# Shaping a minibinder for a colicin D immunity protein domain

Let us begin with a phenylalanine. It sits on a helix of our target, the colicin D immunity protein domain-containing protein from Opitutus sp. ER46, and four aromatic side chains of our starting minibinder gather around it. Every structure and outcome here is predicted, with no binding measurements involved.

Here is the target: MSRPLGILEEGKMKKIHKDCIKKYIELIGQYDSGDIDASAFEVLYIRKFKRESIDLPKDVFEELDRLFGDVDAYSPDDRDRVIGSIDEGALRMSAKRTLSALRLVCGIT

And here is the 77-residue starting binder: MSKRTLKPWLKNSKAYVKIIGLDDPEVKRGLEYFKKVVESNDEEKYREAFWPLWRLHRKVKNLLIEELREEREEEEQ

That residue is the target's Phe68, a helical turn from its Asp72, and a loop from Arg79 to Gly84 extends the site. The binder meets this surface with its N-terminal tail and its first and third helices. Each trial mutates the best binder so far, which we call the parent sequence.

## Trial 1: R72K, E76K

R72K with E76K is computed to be strongly unfavorable, leaving no reliable pose. In the parent's third helix, Arg72 forms a salt bridge with target Asp80 and hydrogen-bonds to the backbone of target Arg79, while Glu76 has no steady partner. Lysine keeps arginine's charge but lacks its broad, multi-donor tip, which may matter here.

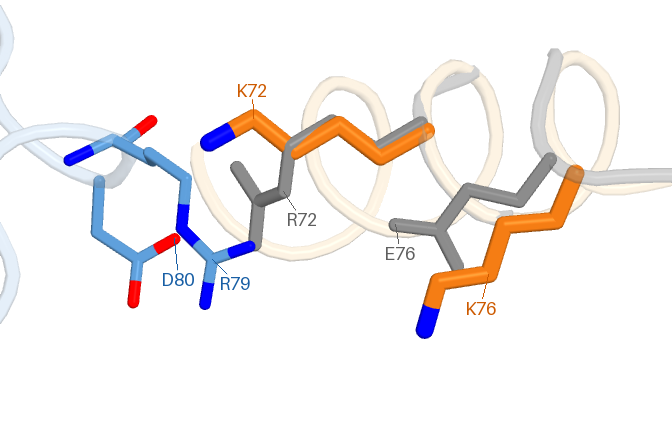
R72K and E76K are overlaid on the parent's pose near target Arg79 and Asp80, with old side chains gray, new ones orange and target residues blue. The close-ups each come from a single predicted structure, whose polar contacts are dashed; the text follows the consensus of the predictions, so the two can differ.

## Trial 2: S2Y, Y16V, W54F, I65H

With S2Y, Y16V, W54F and I65H, the modelled interaction gets much weaker, and the placement becomes uncertain. The parent's Ser2 hydrogen-bonds to target Asp65, Tyr16 to the backbone of target Ile83, and Trp54 to target Asp72, while Ile65 rests on target Asp80. Valine and phenylalanine cannot donate those side-chain bonds, but we cannot single out a cause.

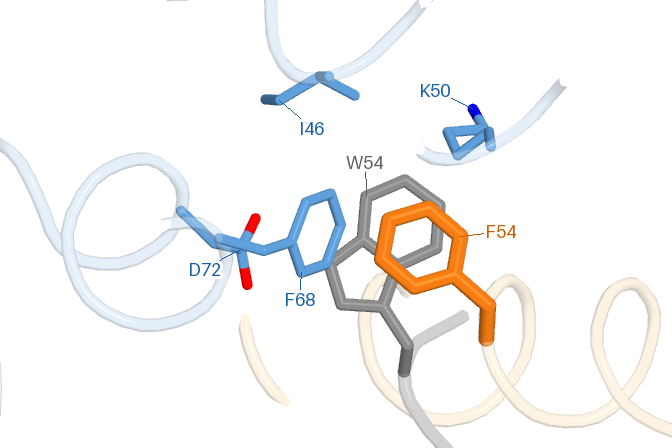
W54F is shown with target Ile46, Lys50, Phe68 and Asp72.

## Trial 3: K61M, I65Y

K61M plus I65Y is predicted to diminish binding sharply, with no dependable pose. Binder Lys61 normally lies against target Val82 and hydrogen-bonds to the backbone of target Asp72. Methionine lacks that donor, and tyrosine may crowd target Asp80.

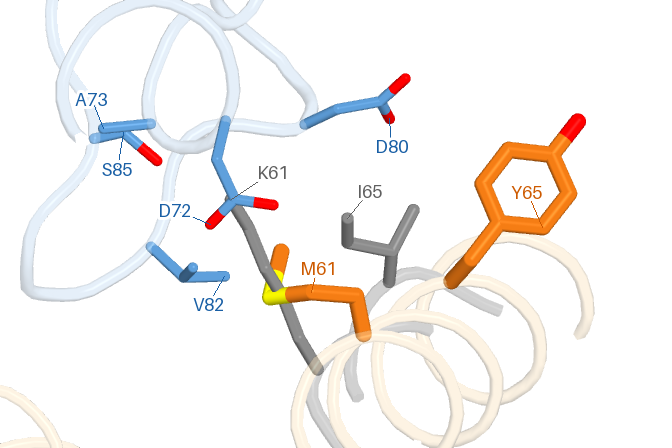
K61M and I65Y are overlaid on the parent's pose near target Asp72, Asp80 and Val82.

## Trial 4: N12I

N12I alone is computed to be highly unfavorable, and the binder no longer docks convincingly. Asn12, in the first helix, leans on target Ile83. A hydrophobic replacement sounds suitable, but isoleucine branches right beside the backbone and may fit poorly.

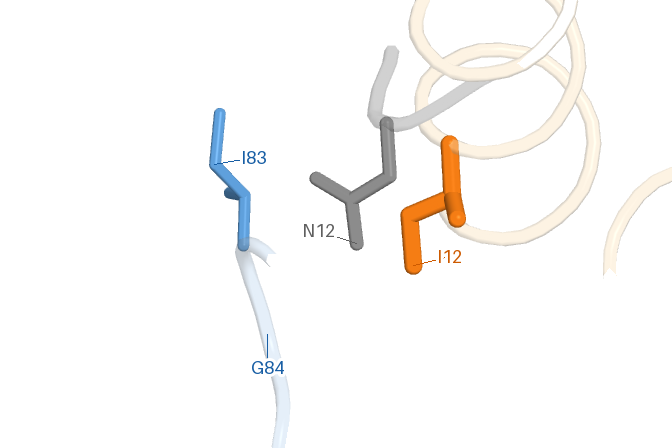
N12I is shown beside target Ile83 and Gly84.

## Trial 5: Y33E, E44R, L64A, L68K

Together, Y33E, E44R, L64A and L68K are predicted to boost binding. Binder positions 33 and 44 have no steady target contact before or after. Leu68 only grazes the target loop, whereas Lys68 hydrogen-bonds to the backbone of target Arg81. Ala64 gives up most of leucine's contact with target Val82, which binder Ile65 now touches. The new bond plausibly helps, though the credit belongs to the group, and all four enter the parent sequence.

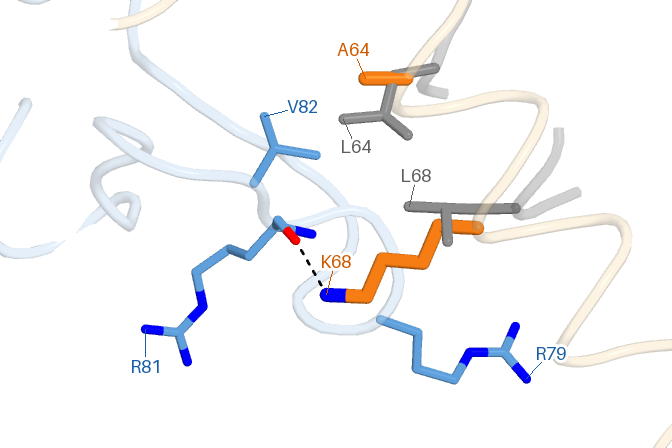
L68K and L64A are shown with target Arg79, Arg81 and Val82.

## Trial 6: W9L, R72K

The modelled interaction gets far weaker with W9L and R72K, and no clear pose emerges. Leucine removes the first-helix ring that rests on target Phe68, while lysine again replaces the arginine gripping target Arg79 and Asp80. Either could be responsible.

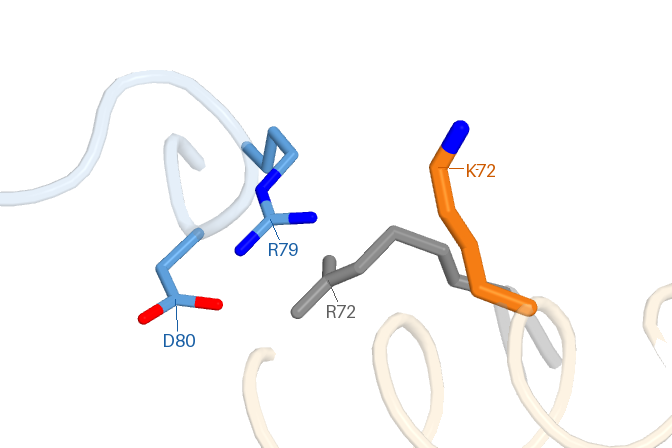
R72K is overlaid on the parent's pose beside target Arg79 and Asp80.

## Trial 7: E43D, R58I, K61Y, K68D

E43D, R58I, K61Y and K68D are computed to be very unfavorable, leaving the pose unresolved. The parent's Glu43 pairs with target Lys58, Arg58 with target Asp72, and Lys61 and Lys68 bond to the target backbone. Shortening one acid and removing three positive charges probably disrupts this network.

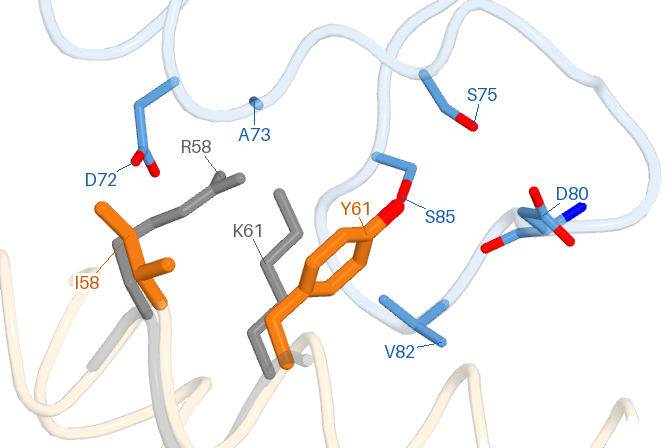
K61Y and R58I are overlaid on the parent's pose near target Asp72, Ala73 and Val82.

## Trial 8: F50W, W54G, I65N, E76Y

Predicted binding diminishes greatly with F50W, W54G, I65N and E76Y, and no trustworthy pose remains. Binder Phe50 and Trp54 both press on target Phe68, Ile65 covers target Asp80 and Val82, and Glu76 just brushes target Arg79. Glycine erases a large ring and tends to loosen helices, making it a likely contributor.

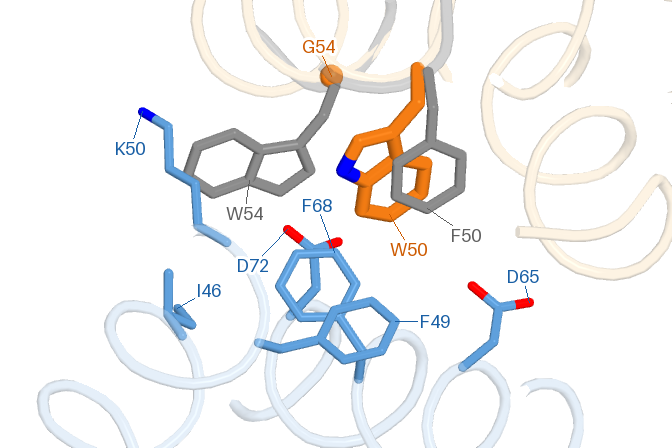
F50W and W54G are overlaid on the parent's pose near target Ile46, Phe49, Phe68 and Asp72.

## Trial 9: R55Q, H57R, R58Y, R72F

Combining R55Q, H57R, R58Y and R72F makes the modelled interaction much weaker, with uncertain docking. Glutamine should ease repulsion between binder Arg55 and target Lys50. However, His57 and Arg58, both bonded to target Asp72, are replaced, and phenylalanine cannot form a salt bridge with target Asp80. Those costs presumably dominate.

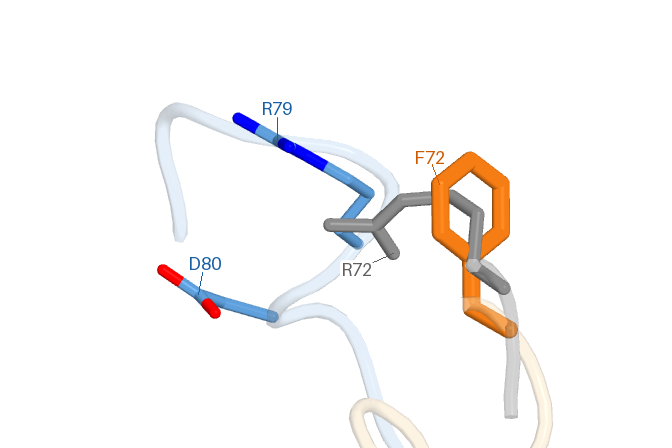
R72F is shown beside target Arg79 and Asp80.

## Trial 10: W9F, I19A

W9F with I19A is computed to be favorable. Binder Phe9 keeps tryptophan's contact with target Phe68 and also reaches target Asp72, suggesting that the smaller ring settles in better. Ala19 loses a faint touch on target Ile83, and binder Ser2 gains a hydrogen bond to target Asp65. We cannot separate the two mutations, and both carry forward.

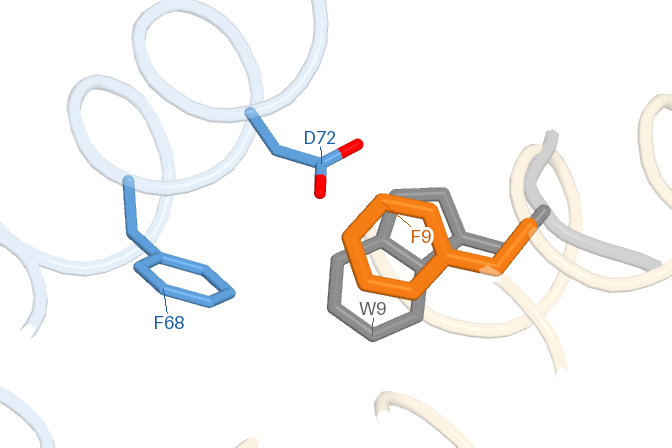
W9F is shown with target Phe68 and Asp72.

## Trial 11: K61L, I65M

K61L and I65M are predicted to diminish binding severely, and the pose becomes unreliable. Both could offer hydrophobic surface to target Val82, as their predecessors do. Leucine, though, cannot replace lysine's bond to the backbone of target Asp72, a possible liability shared with the earlier methionine.

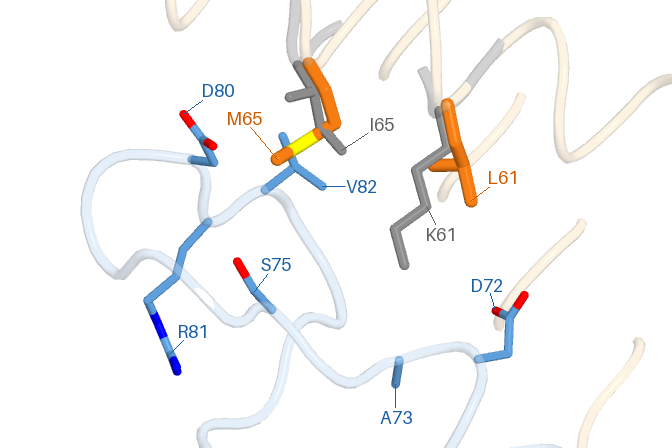
I65M and K61L are overlaid on the parent's pose near target Asp72, Asp80 and Val82.

## Trial 12: F9M, R72Y

For F9M with R72Y, the computed effect is strongly unfavorable, with no settled pose. Methionine removes the ring against target Phe68 and Asp72, and tyrosine removes the charge facing target Asp80. Both losses may contribute.

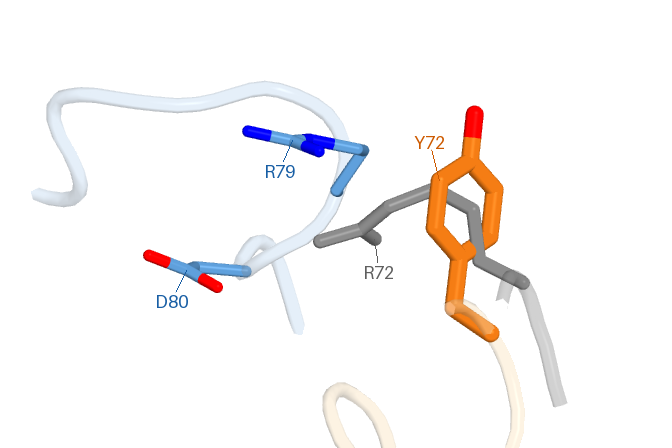
R72Y is shown beside target Arg79 and Asp80.

## Trial 13: F9A, R69H

The modelled interaction gets considerably weaker with F9A and R69H. This time we have a pose to inspect. Binder Ala9 has no steady contact, although binder Thr5 now touches target Phe68. His69 still lies against target Asp80, but a hydrogen bond replaces arginine's salt bridge. These substitutes apparently fail to compensate.

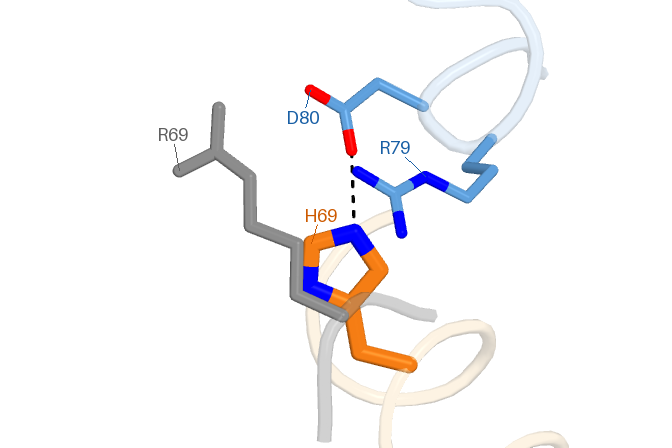
R69H is shown with target Arg79 and Asp80.

## Trial 14: K68D

By itself, K68D is predicted to diminish binding steeply, leaving no convincing pose. The parent's lysine lies along target Arg81 and bonds to its backbone. Aspartate is short, cannot donate that bond, and may be repelled by target Asp80. Since the earlier leucine permits docking without the bond, the negative charge may be the larger problem.

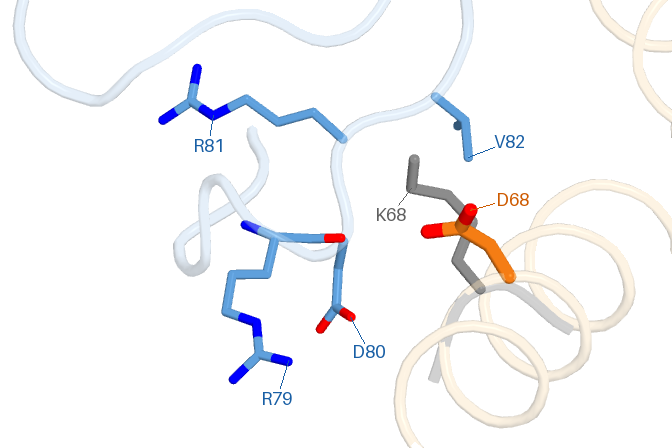
K68D is shown with target Arg79, Asp80, Arg81 and Val82.

## Trial 15: K61A, K68P, R69V, R72F

K61A, K68P, R69V and R72F leave the modelled interaction far weaker and the placement doubtful. They remove both salt bridges to target Asp80, along with the side chains bonding to the backbone of target Asp72, Arg79 and Arg81. Proline may also distort the third helix.

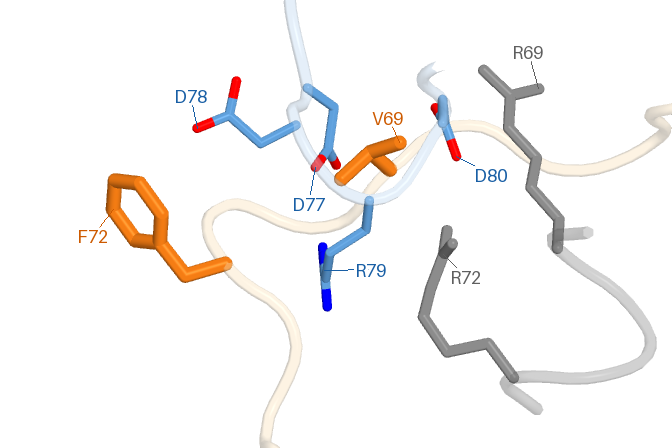
R72F and R69V are overlaid on the parent's pose near target Asp78, Arg79 and Asp80.

## Trial 16: N12L

N12L is predicted to boost binding, and it joins the parent sequence. Like asparagine, leucine contacts target Ile83, but with a nonpolar surface. It also branches one carbon farther out than isoleucine, which may explain their opposite outcomes. The binder's tail shifts too: Arg4 gains packing and a backbone hydrogen bond with target Phe49, while Ser2 trades its bond to target Asp65 for contact with target Phe61.

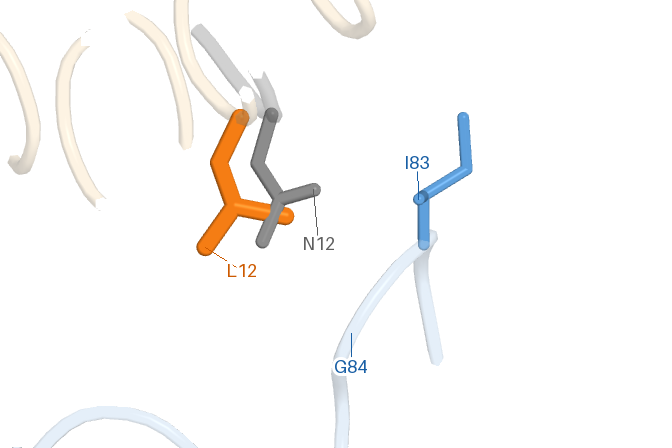
N12L is shown beside target Ile83 and Gly84.

## Trial 17: L12V, A64R

L12V with A64R is computed to be heavily unfavorable, and docking is again uncertain. Valine shortens the side chain facing target Ile83 and shares isoleucine's early branch. Arginine adds bulk and charge where alanine only skims target Val82, so either mutation could be the cause.

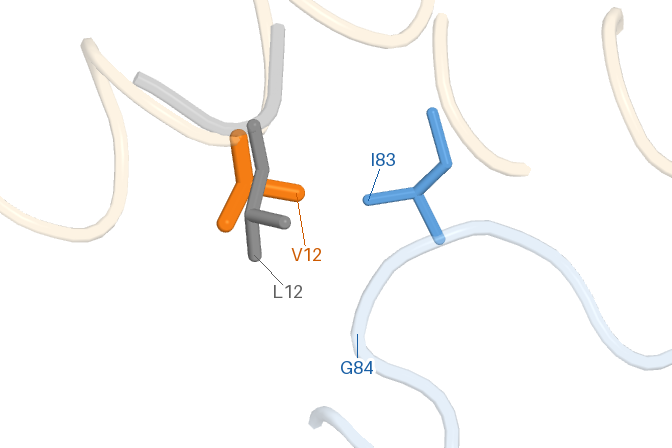
L12V is overlaid on the parent's pose near target Ile83 and Gly84.

## What this target wants

The best design comes from trial 16 and carries W9F, N12L, I19A, Y33E, E44R, L64A and L68K. Its interface is confidently modelled, and its predicted binding is far better than the starting binder's.

Here is its sequence: MSKRTLKPFLKLSKAYVKAIGLDDPEVKRGLEEFKKVVESNDERKYREAFWPLWRLHRKVKNLAIEEKREEREEEEQ

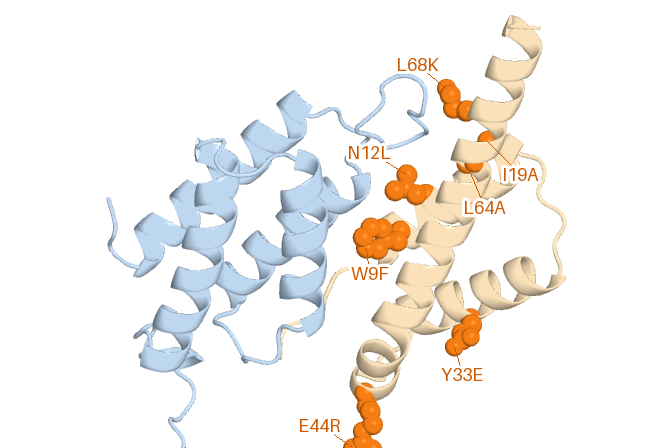
The final complex shows the target in pale blue, the binder in pale orange, and side chains that differ from the start as orange spheres.

So we return to target Phe68. The predictions favor surrounding it with rings, here binder Phe9, Phe50, Trp51 and Trp54. Next door, they favor hydrogen-bond donors for target Asp72, supplied by binder Trp54, His57, Arg58 and Lys61.

Along the target loop, they favor binder Leu12 and Tyr16 against Ile83, binder Ile65 against Val82, and long, positive side chains: binder Lys68 for the Arg81 backbone, and binder Arg69 and Arg72 for Asp80.

The clearest things to avoid are isoleucine at binder position 12 and aspartate at 68, each tested alone. Removing the ring at binder position 9, or replacing Trp54, Arg58, Lys61, Ile65, Arg69 or Arg72, also accompanies large predicted losses, though always alongside other mutations.